A nanobody against a RelE/ParE family toxin

The target was a RelE/ParE family toxin from a type II toxin-antitoxin system of Legionellales. Its sequence, which may represent a single domain, was: MKIIKTKHFDKWAIKNRVSDESLNIAAKEIAIEIYEANYGGGVIKKRVANKGRGKSGSTRSIVAFKKGKHCFFVFGFEKNAKSDISSNEEKAFKIVAKSLLAYSDVEIDKLIEEGALVGVENE

The binder was a nanobody of 120 residues that began as: ELQLVESGGGLVQAGGSLTVSCAASGDLDIYLEIGWSRQAPGKERELVAEIILNVVKNYADTVKGRFTISRDNAKNTLYLQMNSLKPEDTAMYYCAASSTYRRGNDFEHWGQGTQVTVSG

Here is the predicted structure of the unmutated complex.
């Protein structure tokens, strides 16, 4: 299983001090069904630790995931700025998840090479 | 500050093709949705095409198969290729971007627009 960021999420994660280590932990937890919400269509809300805040920190991630597929971090937000995603955002994220989860490994590697997706390092 | 400047509009005959461009002065990668909306005379502004999270392209049903949205990251420019144009496509075309929970036709940033007129 690869752990992958959209380019949008990667820039958000850097700004909000969300490390690849925290994403690896969150992805492992998602794989054993530990998360805050399941919207259907492979769209999951997951709490992710940021630097200096631990798991009770302020960030949430929207993740595209299905068992046997890769884990894609697509959108991040802070709890104090946004309590949950809207129904319109949920529809948009389901469209995105459908596309991401349908990519082959070759297509994903090409998108990473082109900089449209960013791989998470396994440290 | 994000600034969006459209260009490439003009007069084209029905069945023809036209590409409109949107030059951005800021980082488009931080936006949830970037895209094109249009407003015909006497009508409400409508979403035409968008890119969601830099990954997924979404189109209005009225333009599917005829219009293509694309992005050139090196030039920081958004494009709309319009093929098989119809008189009904006559409108002011606006480039737009949104960074928050809003999507579709409720964008946070708008360009001034470029006129596309399809005669025919």
């Amino acid at each position: 299983m690869k752990i992958i960021k959209t380019k949008h999420f990667d820039k958000w994660a850097i700004k909000n001090r969300v490390s690849d280590e925290s994403l690896n932990i969150a992805a492992k937890e998602i794989a054993i069904e530990i998360y805050e919400a399941n919207y259907g269509g492979g769209v999951i809300k997951k709490r992710v630790a940021n630097k200096g805040r631990g798991k009770s920190g302020s960030t949430r991630s929207i993740v595209a995931f299905k068992k046997g597929k890769h884990c894609f971090f697509v959108f991040g937000f802070e709890k104090n700025a946004k309590s949950d995603i809207s129904s319109n955002e949920e529809k948009a994220f389901k469209i995105v998840a459908k596309s991401l989860l349908a990519y082959s490994d070759v297509e994903i590697d090409k998108l990473i090479e082109e900089g449209a997706l960013v791989g998470v390092e396994n440290e | 500050e994000l600034q969006l400047v459209e260009s490439g509009g003009g007069l084209v005959q029905a069945g023809g093709s036209l590409t409109v461009s949107c030059a951005a002065s800021g980082d488009l990668d931080i936006y949830l949705e970037i895209g094109w909306s249009r407003q015909a005379p006497g009508k409400e502004r409508e979403l035409v095409a968008e890119i969601i999270l830099n990954v997924v392209k979404n189109y209005a049903d009225t333009v599917k198969g005829r219009f293509t949205i694309s992005r050139d990251n090196a030039k920081n420019t958004l494009y709309l290729q319009m093929n098989s144009l119809k008189p009904e496509d006559t409108a002011m075309y606006y480039c737009a971007a949104s960074s928050t929970y809003r999507r579709g036709n409720d964008f946070e940033h708008w360009g001034q627009g470029t006129q596309v007129t399809v005669s025919g």

Residues are numbered sequentially along each chain, without an antibody numbering scheme. The site on the toxin combined a polar helical stretch bearing Lys7, His8 and Lys11 with a largely hydrophobic surface, formed by Val74 and Phe75 on a strand and a helix running from Asn88 through Leu100. All structures and outcomes here were predicted rather than measured, and real binding may differ. Each mutant was made from and compared with the reference, the best design up to that point, which at first was the starting nanobody.

The change D27W replaced an aspartate in CDR1 that formed a salt bridge with the toxin's Lys11. The mutant was disfavored by the calculation. It could not be placed reliably on the target, but tryptophan has no charge to offer lysine, and the lost pairing was a plausible cause.

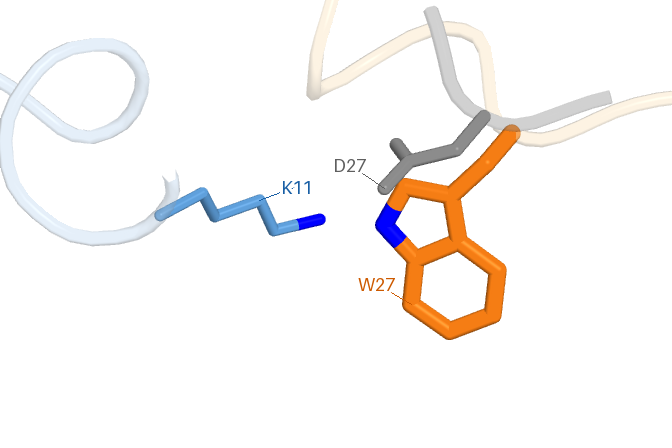
D27W overlaid on the reference pose, with the old side chain in gray, the new in orange and target Lys11 in blue. These views use one predicted model apiece and draw its polar contacts as dashes; some don't hold up in repeat predictions, and the text doesn't count them.

Y101V/R103P altered CDR3, where Tyr101 rested against target Glu89 and Arg103 grazed target Asn88 and Lys91. This pair came out far behind in the prediction and gave no dependable complex. Losing the aromatic ring or constraining the loop with proline might each have contributed.

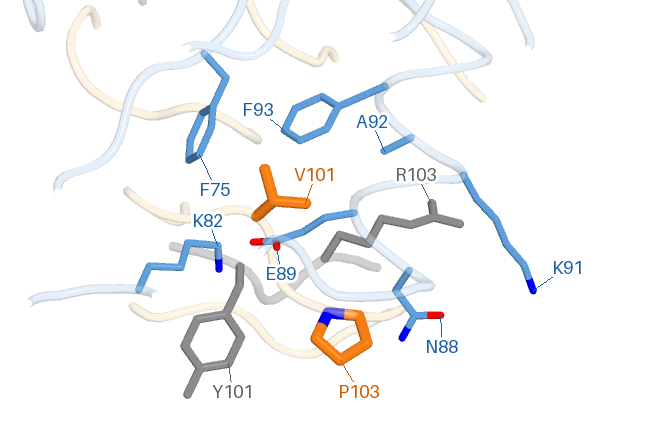
Y101V/R103P overlaid on the reference pose, near target Asn88, Glu89, Lys91 and Ala92.

In D27M/L53A, the partner of target Lys11 was replaced together with Leu53 of CDR2, which lay against the toxin's His8, Val74, Phe93 and Val96. By the model, the mutant was much less likely to bind, and its placement was uncertain. Alanine probably left a hydrophobic hollow unfilled, although that cost could not be separated from the loss of charge.

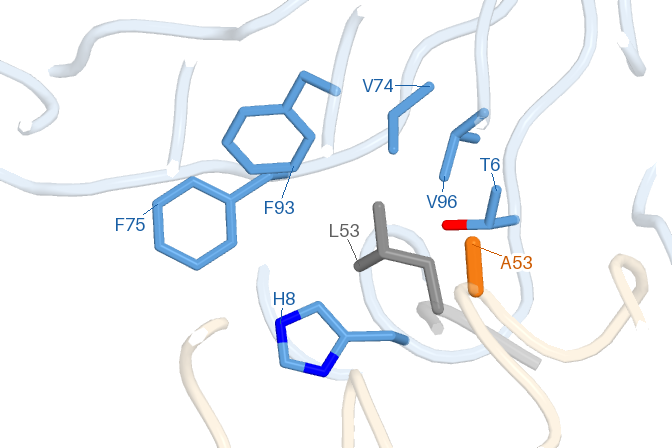
L53A among target His8, Val74, Phe75, Phe93 and Val96.

Y31I/V56N changed Tyr31 in CDR1, which brushed target His8, and Val56 in CDR2, which sat on target Val96. The result was a poorer predicted binder with no well-defined pose. An amide may have suited the nonpolar valine badly, but a role for the tyrosine was not excluded.

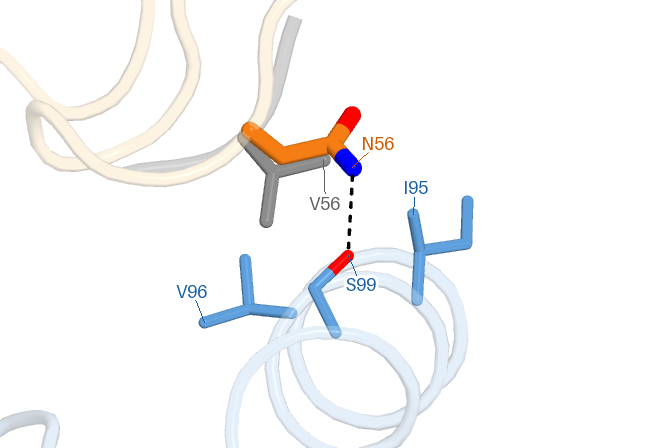
V56N beside target Ile95, Val96 and Ser99.

D29E lengthened a CDR1 side chain that lay against the toxin's Lys7 and Lys11 and formed salt bridges with both. The calculation disfavored it. No trustworthy contacts emerged, but since the charge was conserved, the reach of the carboxylate or the shape of the loop probably mattered.

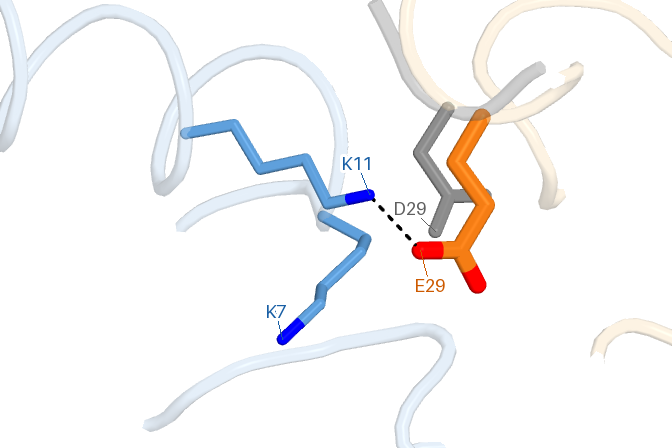
D29E with target Lys7 and Lys11.

Y101V, now made alone, removed the CDR3 ring that leaned on target Glu89. It came out behind in the prediction, again without a reliable pose. Valine was presumably too short to cover the same surface. The setback was smaller than for Y101V/R103P, suggesting that proline had added a penalty of its own.

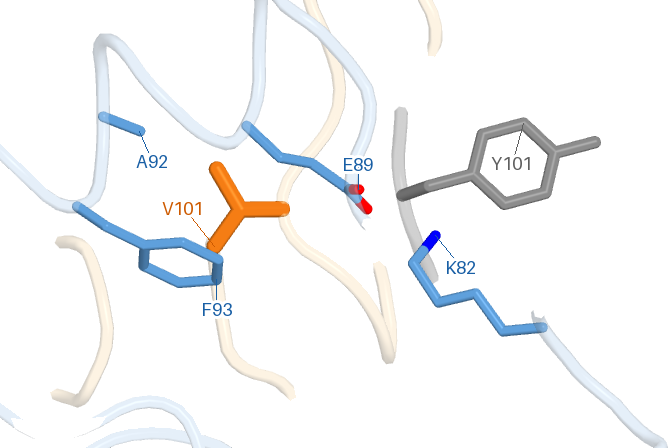
Y101V overlaid on the reference pose, near target Glu89, Ala92 and Phe93.

R103Y exchanged the CDR3 arginine that skimmed target Asn88 and Lys91. The prediction put this mutant about level with the reference, and it was not retained. Tyrosine made only glancing contact with Asn88, as would fit a peripheral position whose charge mattered little.

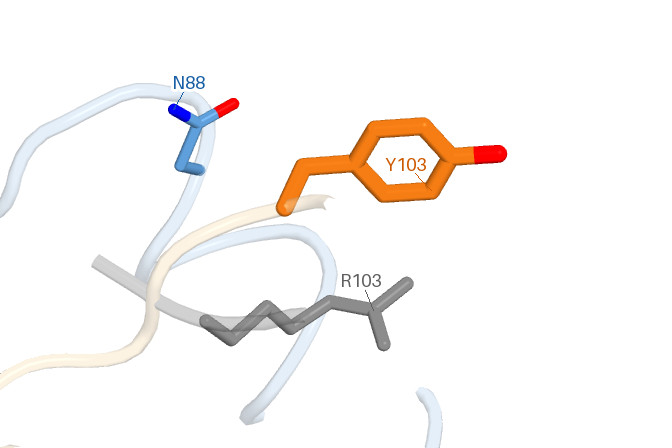
R103Y near target Asn88, with the reference binder overlaid on the mutant's pose.

N54Y enlarged a CDR2 residue that only just reached the toxin's Lys7 and His8. The mutant was about as likely to bind, by the model, so the starting design remained the reference. The ring settled against target Lys7 and Ala116, but the added contact brought no evident benefit.

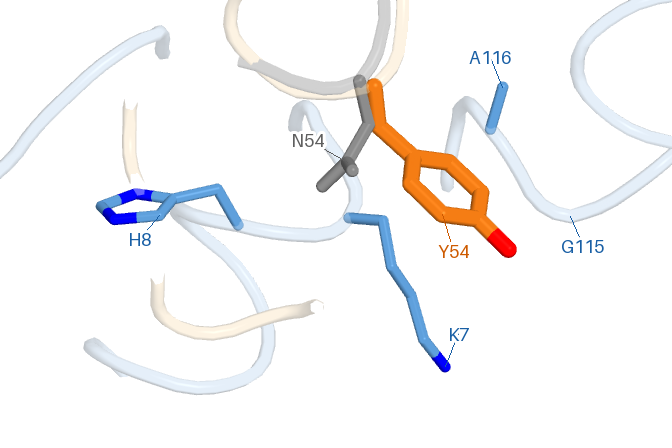
N54Y with target Lys7, His8, Gly115 and Ala116.

I30T/L32F changed CDR1 at Ile30, whose backbone hydrogen-bonded to target His8, and at Leu32, which touched target Phe93. The pair was favored by the calculation and became the reference. Thr30 kept the backbone bond, while Phe32 spread across the toxin's Phe75, Ala92 and Phe93. In CDR2, Asn54 gained a hydrogen bond to the backbone of target His8, and Leu53 drew away from target Val96. Fuller aromatic packing was a likely explanation, though neither change was tested alone.

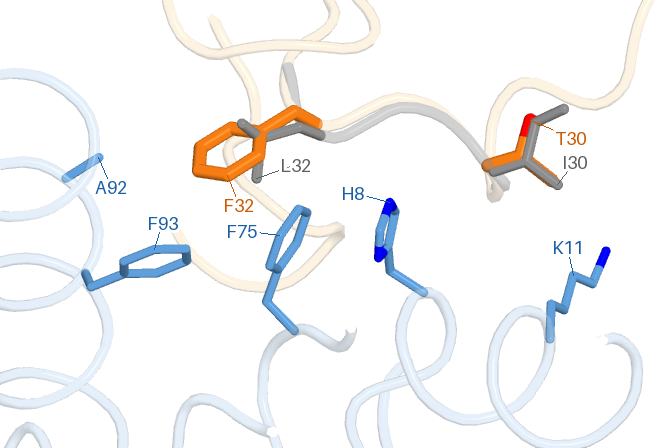
I30T/L32F with target His8, Phe75, Ala92 and Phe93.

N54S shortened the side chain that now bonded to the backbone of target His8. This gave a better predicted binder, and the change was carried forward. Ser54 nestled against His8 and hydrogen-bonded to the toxin backbone at both Lys7 and His8. The binder's Val55 and Val56 picked up target Leu117 and Ser99, respectively, while its Arg103 lost packing against target Asn88. A small hydroxyl side chain apparently let CDR2 sit closer.

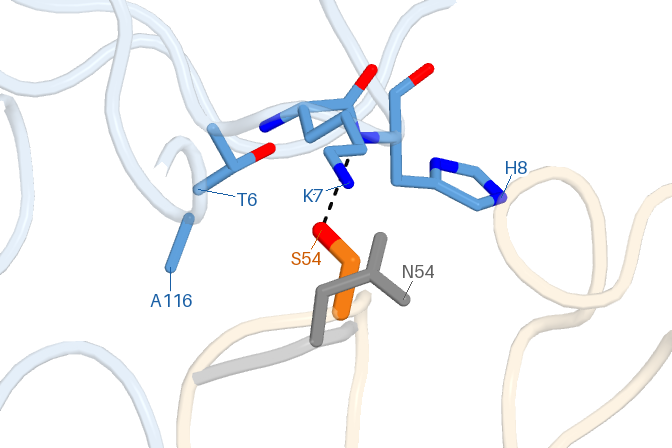
N54S beside target Thr6, Lys7, His8 and Ala116.

V55S put a polar residue in place of the CDR2 valine that contacted the toxin's Thr6, Leu100 and Leu117. By the model, binding became less likely. Serine only brushed target Thr6, Tyr103, Ala116 and Leu117. The binder's Ser54 also lost its hydrogen bonds, and its Asp27 no longer packed against target Lys11. The valine seemed both to cover hydrophobic surface and to steady its neighbor.

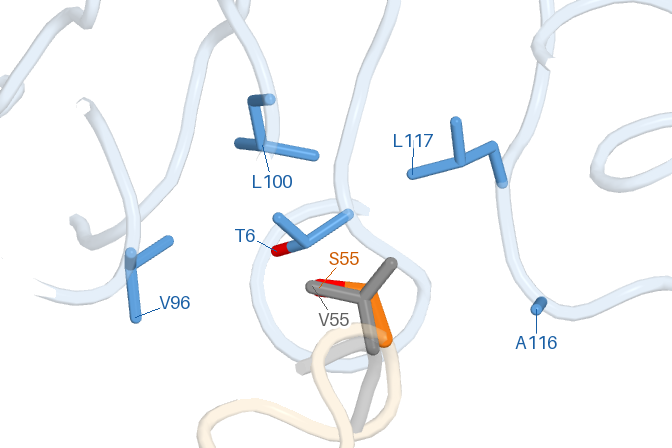
V55S with target Thr6, Leu100, Ala116 and Leu117.

F32V removed the CDR1 ring lying across target Phe75, Glu89, Ala92 and Phe93. The calculation strongly disfavored this mutant. Valine scarcely reached the toxin's His8 and Phe75, and new CDR2 contacts with target Val96 and Ala116 did not compensate. Taken with the earlier leucine, this suggested that the position needed a large hydrophobic side chain.

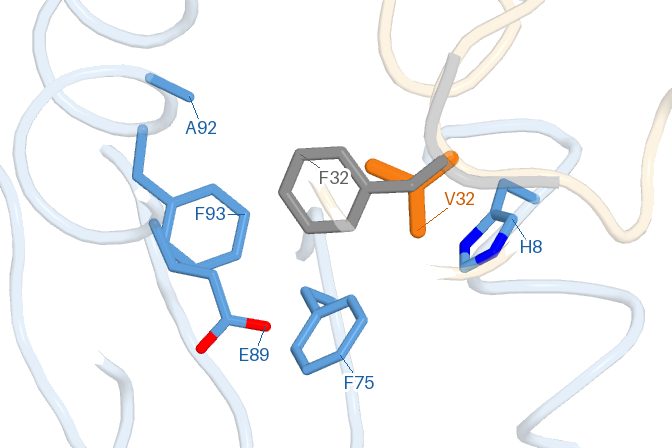
F32V among target His8, Phe75, Glu89, Ala92 and Phe93.

D27S/V56I replaced the aspartate paired with target Lys11 and enlarged the valine resting on target Val96 and Ser99. In the prediction it fell behind the reference. Ile56 reached further, adding the toxin's Leu100 and Tyr103, but Ser27 hardly met Lys11, and the binder's Asp29 lost its salt bridges too. The electrostatic loss probably outweighed the extra packing, in line with the other mutants lacking Asp27.

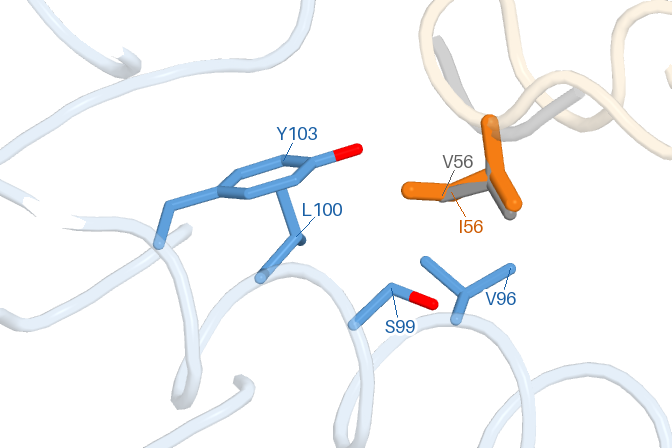
V56I with target Val96, Ser99, Leu100 and Tyr103.

Y31V/S54A changed the tyrosine at the fringe of target His8 and removed the hydroxyl that bonded to the backbone of target Lys7 and His8. It was a poorer predicted binder. Val31 stayed marginal, and Ala54 merely grazed target Ala116. The binder's Val55 gained contact with that alanine, while its Phe32 lost target Glu89. The missing hydrogen bonds were the likelier cause, though the pair could not establish this.

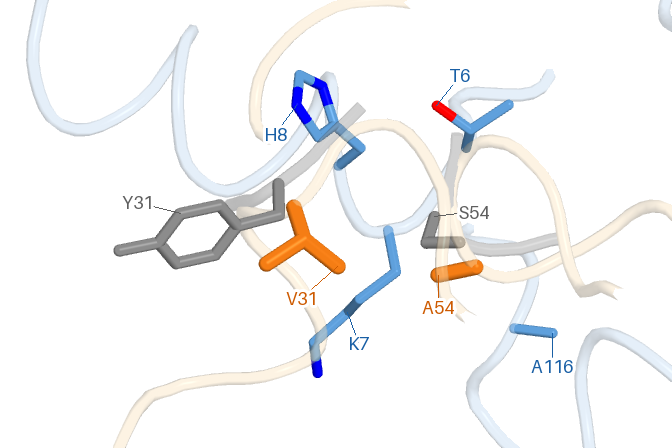
Y31V/S54A near target Thr6, Lys7, His8 and Ala116.

S54G removed the same hydrogen-bonding side chain with no accompanying change. This mutant was also disfavored by the calculation. Gly54 made only faint contact with target Ala116. The binder's Val55 traded packing on target Thr6 for Ala116 and gained a backbone hydrogen bond to target Tyr103, while CDR1 lost its salt bridge to target Lys7 and its contact with target Glu89. Serine's advantage therefore appeared to depend on its hydroxyl as well as its size.

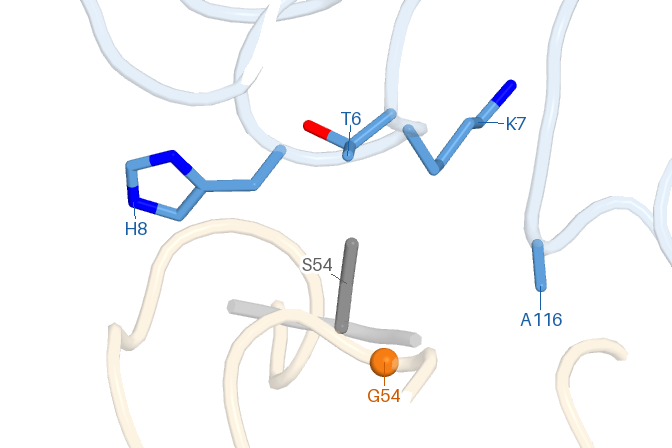
S54G beside target Thr6, Lys7, His8 and Ala116.

N58Q extended a CDR2 residue that had no consistent contact with the toxin. The mutant came out ahead in the prediction and became the reference. Gln58 lay against target Ile95, so the extra methylene probably supplied the reach to engage that part of the helix.

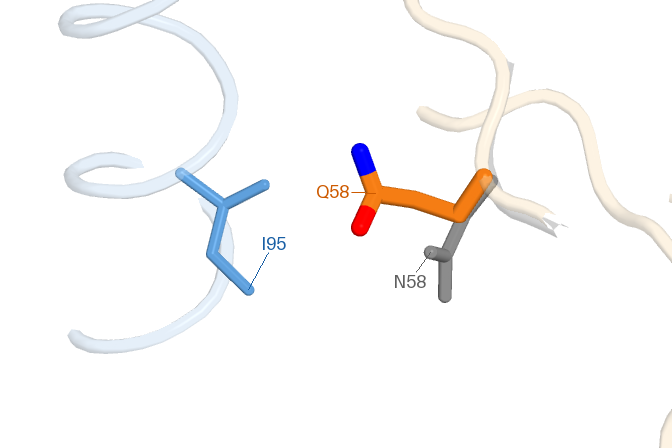
N58Q with target Ile95.

T30Q/V55W changed the threonine whose backbone bonded to target His8 and the valine that sat on target Leu100 and Leu117. The model rated it less likely to bind. Gln30 preserved the backbone bond, and Trp55 covered the toxin's Val96, Leu100, Tyr103, Leu111, Ala116 and Leu117, with a hydrogen bond to its Ser99. The binder's Leu53 and Val56 gained target Val96 and Ile95, respectively. However, Asp29 lost its salt bridge to target Lys11, Ile52 its contact with target Val96, and Ser54 its bond to target Lys7. The bulky indole may have displaced the binder's loops, though glutamine could have shared the blame.

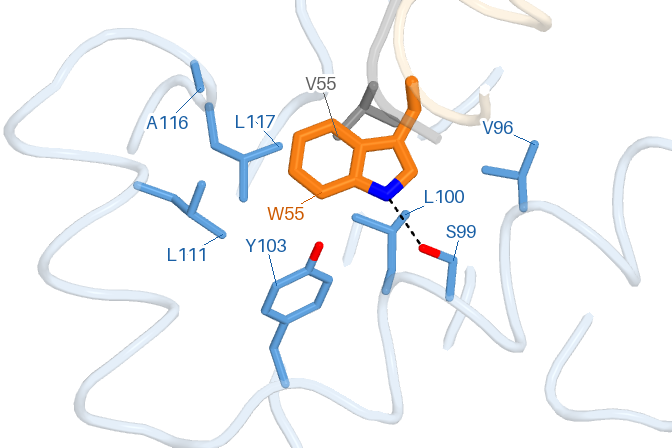
V55W among target Val96, Ser99, Leu100, Tyr103, Leu111, Ala116 and Leu117.

The best design overall carried I30T/L32F/N54S/N58Q and was a far better predicted binder than the start, with a confidently modelled interface. Its sequence was: ELQLVESGGGLVQAGGSLTVSCAASGDLDTYFEIGWSRQAPGKERELVAEIILSVVKQYADTVKGRFTISRDNAKNTLYLQMNSLKPEDTAMYYCAASSTYRRGNDFEHWGQGTQVTVSG

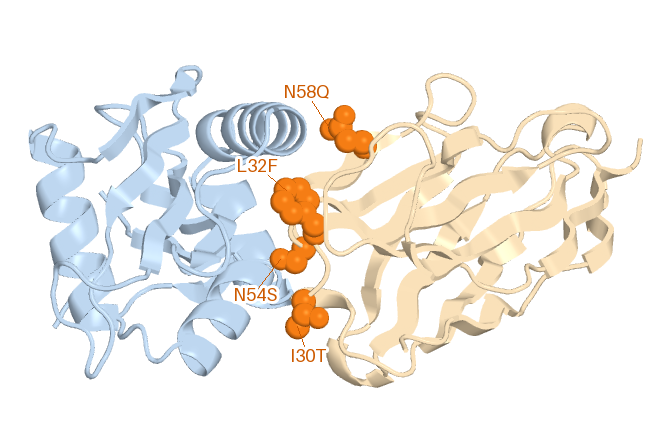
The whole final complex, with the target in pale blue, the binder in pale orange and the side chains of I30T/L32F/N54S/N58Q as orange spheres.

Against this toxin, the predictions favored a binder with aspartates at positions 27 and 29 facing the target's lysines, and a backbone at position 30 placed to bond with target His8. For the hydrophobic surface, they favored a large aromatic residue at binder position 32, supported by the aliphatic Ile52, Leu53, Val55 and Val56 of CDR2 and by Tyr101 of CDR3. Serine suited binder position 54, where a small hydroxyl could meet the toxin backbone, and glutamine at 58 was long enough to reach target Ile95. The calculations disfavored mutants that removed or lengthened the acids, shrank the packing residues or made them polar, dropped the serine hydroxyl, or put proline at binder position 103. Added bulk in CDR2 brought no predicted advantage in mutants that also gave up salt bridges or hydrogen bonds.